# Side-chain changes in an antibody Fv modelled against toxin ParE1/3/4

Target, toxin ParE1/3/4 from Methylobacteriaceae (possibly a single domain of it): MTIRTTRRANLDLIEIYMSGAVKFGNAHAEHYYAGLKTLLALLEERPQMARLRDEFVRPVRLYPYRAHVVAYIEQADGILIVRVLHGRQNWARHLT

Starting Fv, with VH and VL each numbered sequentially: VH: EVQLLQSGAELVRPGALVKLSCKASGFTSGITLIHWVKQRPEQGLEWFGWIALEYGVTIYDPKFQGKASITADTSSNTAYLQLSSLTSEDTAVYYCAGYQLSSSFTYYWGQGTSVTVSS VL: DVLMTQTPLSLPVSLGDQASISCRSSQSLLNSNGTNFLEWYLQKPGQSPKLLIYKASNRASGVPDRFSGSGSGTDFTLKISRVEAEDLGVYYCFQGSPLPFTFGGGTKLEIK

The two are predicted to dock like this:
């Protein structure tokens, strides 16, 4: 029902959009972000599509989207997006 | 009225490539999801992927990566299934099935496309 | 992959009988919000599959009330309270979370 984002996840999303727009133009950034929002809607409908990863400080689900990975957790009425980081970033440092 | 119209039957040789289509009409605004399902003769159903038509977001069963490529053309509201390196194991009826995210679930199935791989 | 096991494989009935079909998943289909992504389909001879039940217990639009689904977690049941000729065919359960999505092997409902 509801997709919530942490403050850090919001900043991640802004950075993804702005970086894409600077590097590849507004049309590219808009298309990339729209596809990401589509994926978030799919994850909200079926929160357990991605397996639960328990190797981090808090258990989290990770799902790839193109060059990024979405980290989220289930909630009673939806999902919480914890982070959206580039696939080559140091995930352990950012999921504490 | 929601309809999924699939392309016609295919008779192909081993090693060939085939591209099937599934045209969606009558879906309301929002995210339209198209599943692809395989049914071999006298056998059960096997899901192998889906696509969100509007933005081309795809999800595959890993077993079908390399065999199947699922794409979409948003302007024509059409999903495509491309099958490569065909063998007799690929002889099947291929269905597309669609629903709209948030207010529905899979309600509508195409009529199926028969693919026969024959040497 | 989640293995979906249906029993029986074949279910011969007389018209008017009650029928019951079981589906067991190799792992729980219960989400934290209390829903199970378990669907039931009927495929009549020569036809495409048709959705009967979604989220384990909800009848799809236009499905007669003689069909009911129940169960949670790993064990699910489809019941038909009074079998009619139009109900004959192969029934499949389907799980739609987690990936990859999988079907059961089918249960053929047929006249004995």
């Amino acid at each position: 029902m509801t997709i919530r984002t942490t403050r850090r996840a919001n900043l991640d999303l802004i950075e993804i959009y702005m970086s894409g727009a600077v590097k590849f133009g507004n049309a590219h950034a808009e298309h990339y972000y729209a596809g990401l929002k589509t994926l978030l809607a799919l994850l909200e409908e079926r929160p357990q599509m991605a397996r639960l990863r328990d190797e981090f400080v808090r258990p989290v689900r990770l799902y790839p989207y193109r060059a990024h990975v979405v980290a989220y957790i289930e909630q009673a009425d939806g999902i919480l997006i914890v982070r959206v980081l580039h696939g080559r970033q140091n995930w352990a440092r950012h999921l504490t | 009225e929601v309809q999924l119209l699939q392309s016609g039957a295919e008779l192909v040789r081993p090693g060939a490539l085939v591209k099937l289509s599934c045209k969606a009409s009558g879906f309301t605004s929002g995210i339209t999801l198209i599943h692809w399902v395989k049914q071999r003769p006298e056998q059960g159903l096997e899901w192998f992927g889906w696509i969100a038509l509007e933005y081309g977001v795809t999800i595959y069963d890993p077993k079908f990566q390399g065999k199947a490529s699922i794409t979409a053309d948003t302007s024509s509201n059409t999903a495509y299934l491309q099958l490569s390196s065909l063998t007799s194991e690929d002889t099947a009826v291929y269905y597309c099935a669609g629903y709209q995210l948030s207010s529905s679930f899979t309600y509508y199935w195409g009529q199926g496309t028969s693919v026969t791989v024959s040497s | 992959d989640v293995l979906m096991t249906q029993t029986p494989l074949s279910l011969p009935v007389s018209l008017g009988d009650q029928a019951s079909i079981s589906c067991r998943s190799s792992q729980s289909l219960l989400n934290s919000n209390g829903t199970n992504f378990l669907e039931w389909y009927l495929q009549k001879p020569g036809q495409s599959p048709k959705l009967l039940i979604y989220k384990a217990s909800n009848r799809a639009s236009g499905v007669p009330d003689r069909f009911s689904g129940s169960g949670s977690g790993t064990d699910f049941t489809l019941k038909i309270s009074r079998v009619e000729a139009e109900d004959l065919g192969v029934y499949y359960c389907f799980q739609g979370s987690p990936l990859p999505f999988t079907f059961g092997g089918g249960t053929k409902l047929e006249i004995k």

All structures and effects on binding were computed rather than measured.

## 1. VH V57Y

VH V57Y, in CDR-H2, was predicted to impair binding severely. The valine had rested against G35 and T38 on a target helix, and the tyrosine variant could not be placed reliably. Glycine lets a partner approach a helix closely, which may have left too little room for a ring.

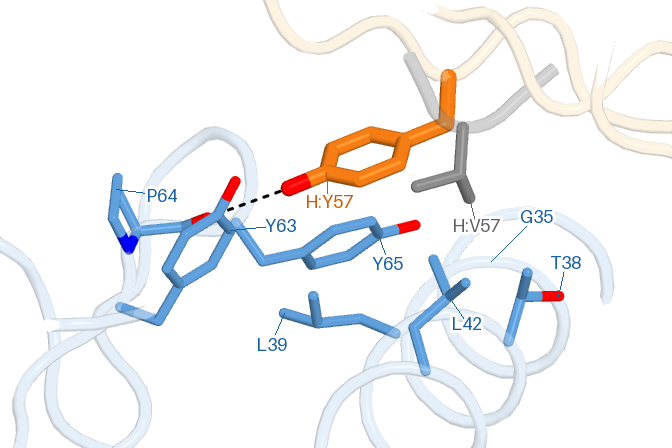
VH V57Y near target G35, T38 and L39, with the old side chain gray, the new one orange and target residues blue. The close-ups each come from a single predicted structure, whose polar contacts are dashed; a bond that most other predictions lack is treated as absent in the text.

## 2. VH Y99D

The predicted effect of VH Y99D, in CDR-H3, was negative. The tyrosine had lain against target E45 and hydrogen-bonded to it. The variant's pose was uncertain, but aspartate would plausibly lose that reach while bringing negative charge toward a glutamate.

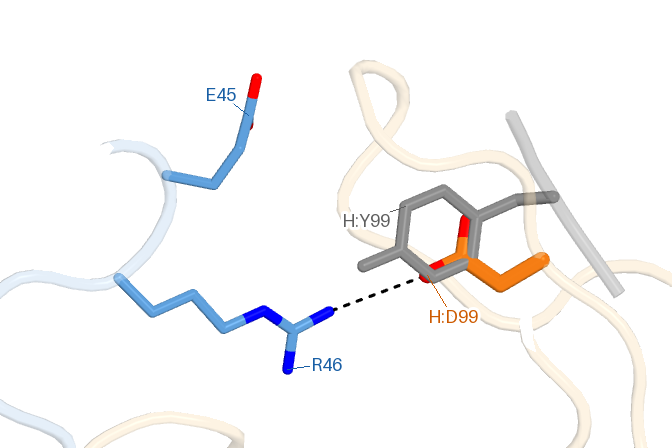
VH Y99D with target E45 and R46.

## 3. VL F37I

VL F37I, in CDR-L1, was predicted to be neutral. The ring had leaned on target R46, whereas isoleucine only grazed E45 and R46. VL N31 gained contact with target P47 and a hydrogen bond to Q48, perhaps offsetting the loss. The template was unchanged.

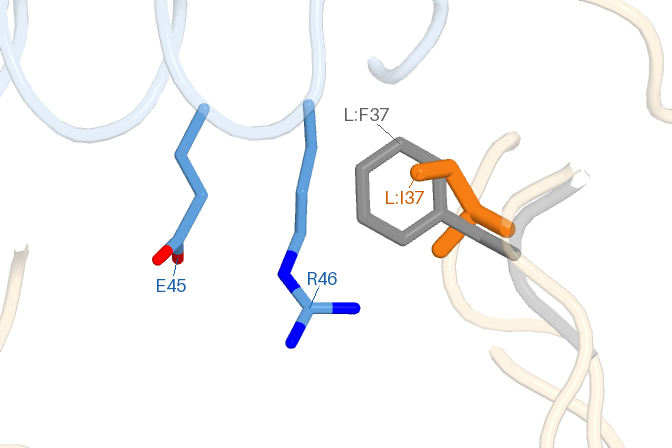
VL F37I with target E45 and R46.

## 4. VH S102Y

Predicted affinity increased with VH S102Y, in CDR-H3. Serine had scarcely reached target E45, whereas tyrosine lay against A41 and hydrogen-bonded to E44. A ring tipped with a hydroxyl apparently suited this helical patch, where a small nonpolar residue neighbours an acid. This candidate became the template.

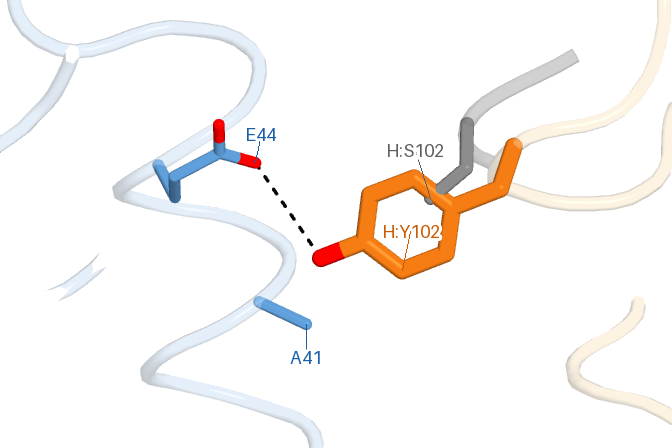
VH S102Y with target A41 and E44.

## 5. VH Y55F

VH Y55F, in CDR-H2, underperformed the template by a wide margin in silico. Phenylalanine kept the tyrosine's contacts with target A34 and G35 but lost the one with H31. The hydroxyl may have extended the ring toward this polar residue, although no hydrogen bond was identified and the contacts hardly explain so large an effect.

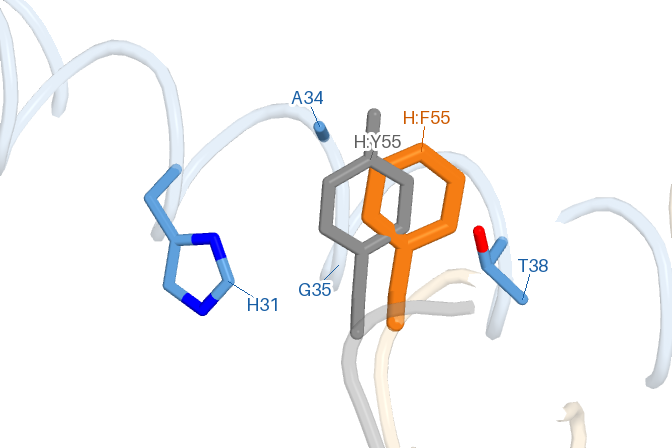
VH Y55F with target H31, A34, G35 and T38.

## 6. VH Y102M

VH Y102M was predicted to be strongly deleterious. It removed the CDR-H3 ring that covered target A41 and the hydroxyl bonded to E44, and no dependable pose emerged. Since tyrosine also outperformed serine, the position probably needed length, a flat face and a polar tip together.

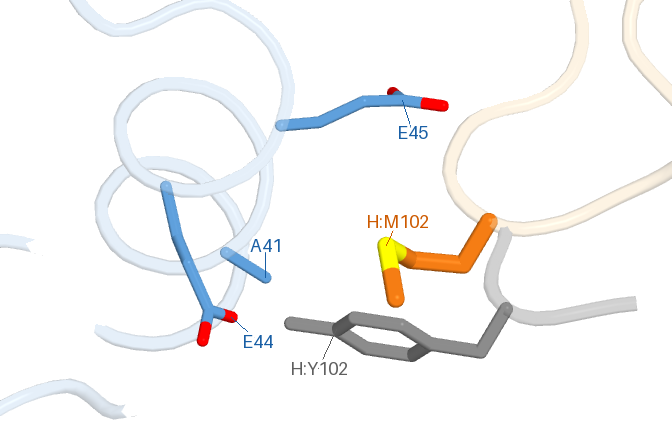
VH Y102M with target A41, E44 and E45.

## 7. VH V57K

With VH V57K, predicted affinity decreased sharply. In the template, this CDR-H2 valine nestled against target G35, T38 and L39, while the lysine variant's placement was doubtful. Together with the tyrosine result, this suggested a snug site suited to a compact nonpolar side chain.

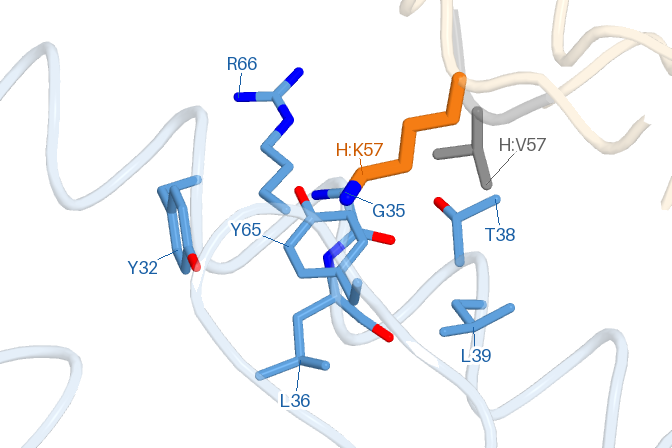
VH V57K laid onto the earlier design's pose, near target G35, T38 and L39.

## 8. VH F105H

VH F105H, in CDR-H3, left predicted binding essentially unchanged. Phenylalanine had only brushed target E45 and R46, and histidine made no persistent contact, so there was probably little to lose. The template kept F105.

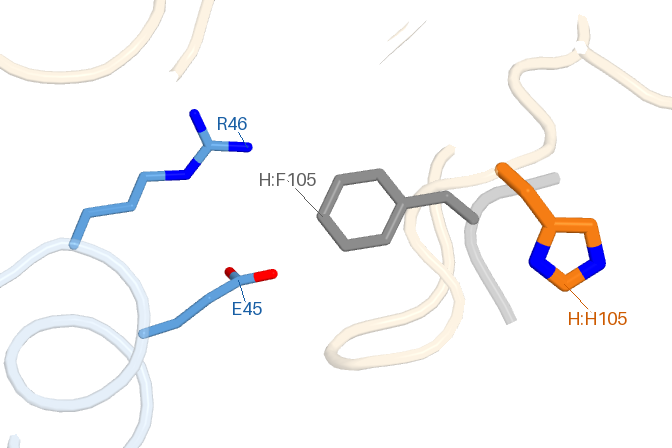
VH F105H with target E45 and R46.

## 9. VL F101I

The predicted effect of VL F101I, in CDR-L3, was strongly negative. The ring had pressed against M49 in a target loop, a favourable pairing of aromatic and sulfur-containing side chains. The shorter, branched isoleucine may not have filled that space, though the variant's pose was unresolved.

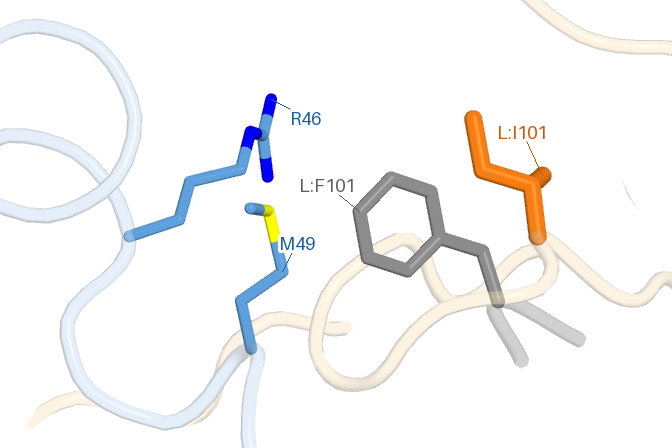
VL F101I with target R46 and M49.

## 10. VL F101L

VL F101L was predicted to impair binding, though less than isoleucine had. Leucine lost the contact with target M49. Elsewhere, VH Y102 gained hydrogen bonds to the target's A41 backbone and, through its own backbone, to E45, evidently without compensating fully. Both aliphatic replacements pointed to a need for the ring's size or shape.

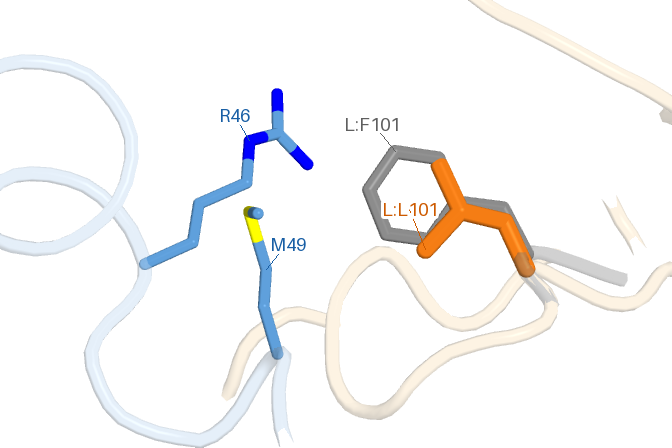
VL F101L with target R46 and M49.

## 11. VL N31D

VL N31D, in CDR-L1, outperformed the template in silico. Aspartate sat against target Q48 just as asparagine had, but nearby VL N33 gained hydrogen bonds to the backbone of target D77 and G78. The benefit may therefore have been indirect, arising from how the binder loop settled. The change was carried forward.

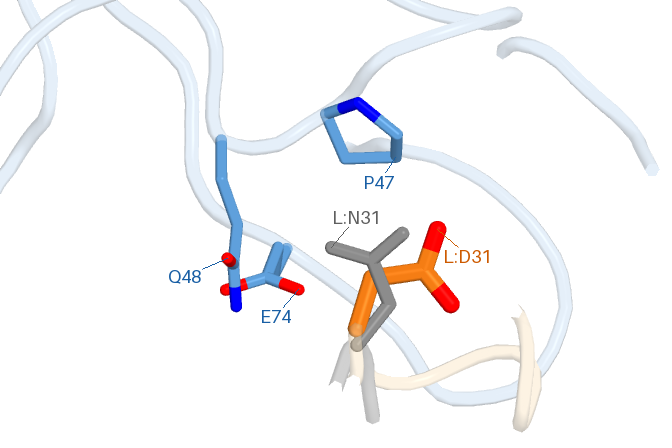
VL N31D with target P47, Q48 and E74.

## 12. VL N33R

Predicted affinity held about level with VL N33R, in CDR-L1. Asparagine had touched target M1 and D77 and bonded to the D77 and G78 backbone. Arginine instead formed a salt bridge with E44, bonded to the E44 and E45 backbone, and contacted P47 and D77.

VH Y102 also reached target M1, but VL S32 lost its bond to the target's Q75 backbone, and VL D31 came close to the like-charged target E74. Gains and losses seemingly cancelled, and the template kept N33.

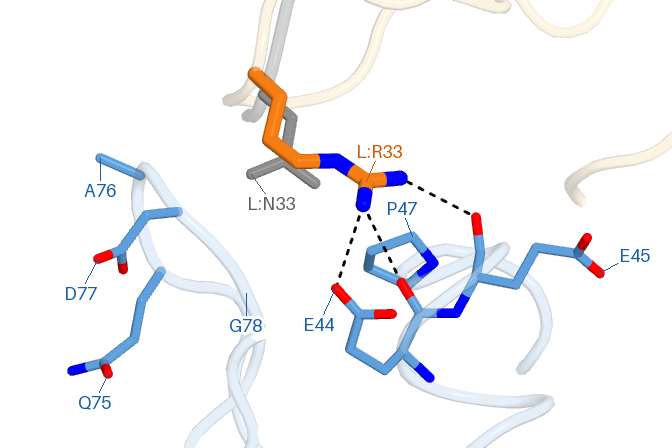
VL N33R with target E44, E45, P47, D77 and G78.

## 13. VH Y99I

VH Y99I was predicted to impair binding greatly. The template's tyrosine hydrogen-bonded to target E45 and R46, whereas isoleucine made no lasting contact. In addition, VH Y55 lost touch with target H31, VL N33 lost its bond to the target's G78 backbone, and VL D31 approached target E74. As with aspartate, a shorter side chain apparently could not replace the long, hydrogen-bonding ring.

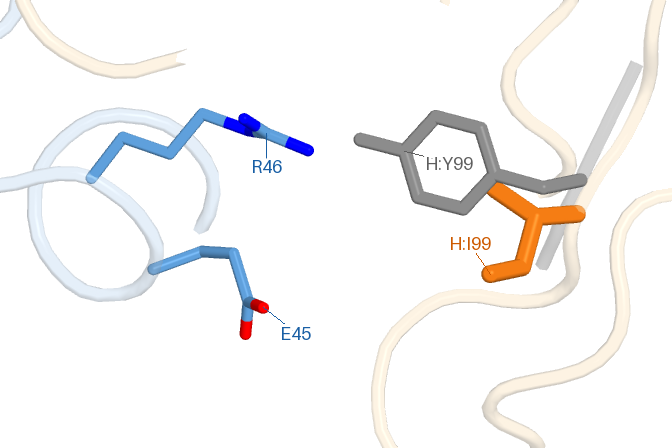
VH Y99I with target E45 and R46.

## 14. VL P98I

VL P98I, in CDR-L3, was predicted to be beneficial. Proline had merely skimmed target Q48 and M49, while isoleucine settled against Q48. VL S97 gained a backbone-to-backbone hydrogen bond with target M49 and VL D31 met target P47, although VL N33 lost its bond to the target's D77 backbone. Removing proline's constraint may have let the two loops align more closely. This candidate became the template.

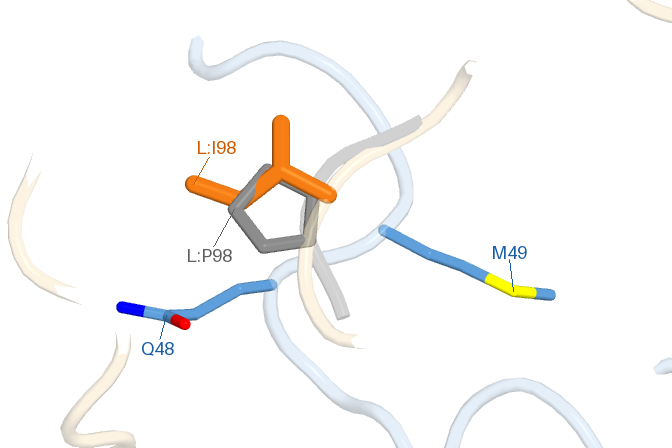
VL P98I with target Q48 and M49.

## 15. VH Y107T

The predicted effect of VH Y107T, in CDR-H3, was negligible. Tyrosine had hydrogen-bonded to target R46, and threonine kept no regular contact with the target. That bond seemingly added little, perhaps because other binder residues also engaged R46. The change was not adopted.

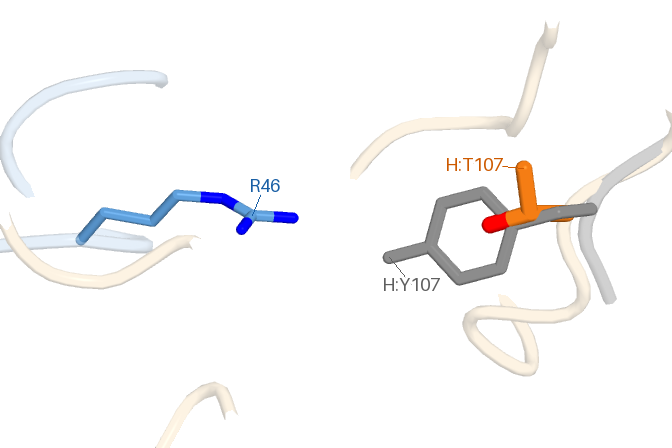
VH Y107T with target R46.

## 16. VL N33R

On the updated template, VL N33R was predicted to be neutral. Asparagine now touched target M1 and bonded to the E44 and G78 backbone. Arginine kept the M1 and E44 contacts and added P47, a bond to the E45 backbone and a salt bridge with E44. However, the G78 bond disappeared, as did the one from VL S32 to the target's Q75 backbone. The exchange again seemed even, and N33 stayed.

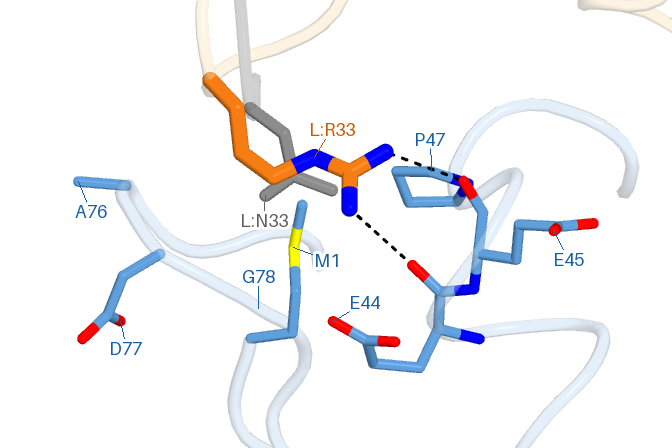
VL N33R with target M1, E44, E45, P47 and G78.

## 17. VH L33V

VH L33V, in CDR-H1, performed on a par with the template in silico. Leucine had sat against target L42, which the shorter valine only just reached. Coverage of L42 by VH L101 may have made the looser fit tolerable. The template kept leucine.

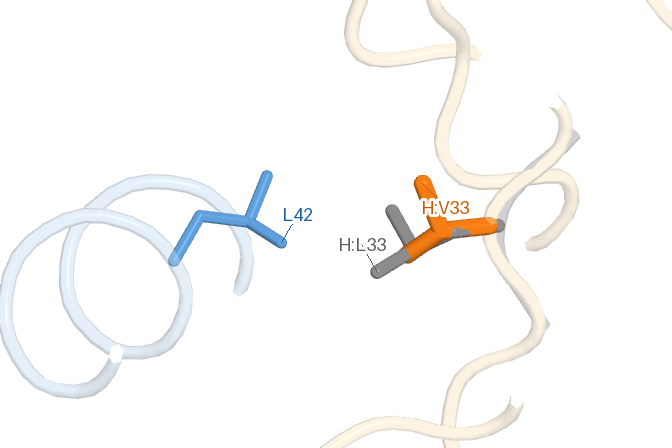
VH L33V with target L42.

## 18. VH S104P

VH S104P, in CDR-H3, made no appreciable difference to predicted binding. Neither residue consistently contacted the target, and VH Y102 lost its hydrogen bond to the target's A41 backbone at little apparent cost. The change was not retained.

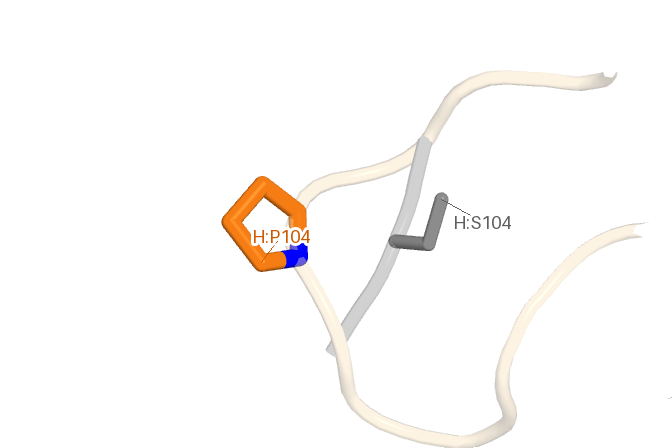
VH S104P, with no target residue close enough to be drawn.

## Final design and target preferences

The best design was candidate 14, which carried VH S102Y + VL N31D + VL P98I. It greatly outperformed the starting Fv in silico, and its interface was modelled with confidence.

Final sequence: VH: EVQLLQSGAELVRPGALVKLSCKASGFTSGITLIHWVKQRPEQGLEWFGWIALEYGVTIYDPKFQGKASITADTSSNTAYLQLSSLTSEDTAVYYCAGYQLYSSFTYYWGQGTSVTVSS VL: DVLMTQTPLSLPVSLGDQASISCRSSQSLLDSNGTNFLEWYLQKPGQSPKLLIYKASNRASGVPDRFSGSGSGTDFTLKISRVEAEDLGVYYCFQGSILPFTFGGGTKLEIK

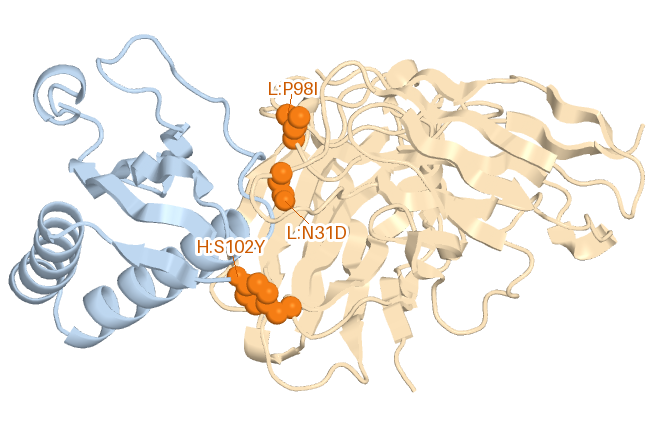
The final complex, with the target pale blue, the binder pale orange and side chains that differ from the start as orange spheres.

Along the target's helical surface, the predictions favoured tyrosine at three positions: VH 55 against H31, A34 and G35, VH 99 at E45, and VH 102 across A41 and E44. They also favoured a compact valine at VH 57, facing target G35, T38 and L39. VH I31, W50, I59 and L101 supplied further nonpolar contacts but were never varied.

At the target's R46–M49 loop, the predictions favoured phenylalanine at VL 101 against M49, and isoleucine over proline at VL 98 and aspartate over asparagine at VL 31, both beside Q48. VL L30, G96, S97 and L99 held this loop through backbone hydrogen bonds, while VL S32 bonded to target E74.

The predictions argued against a bulky or charged residue at VH 57, removal of the hydroxyl at VH 55, and the nonaromatic replacements tried at VH 99, VH 102 and VL 101. A salt bridge from VL 33 brought no net predicted gain, and the changes tried at VH 33, 104, 105 and 107 and VL 37 were tolerated without advantage.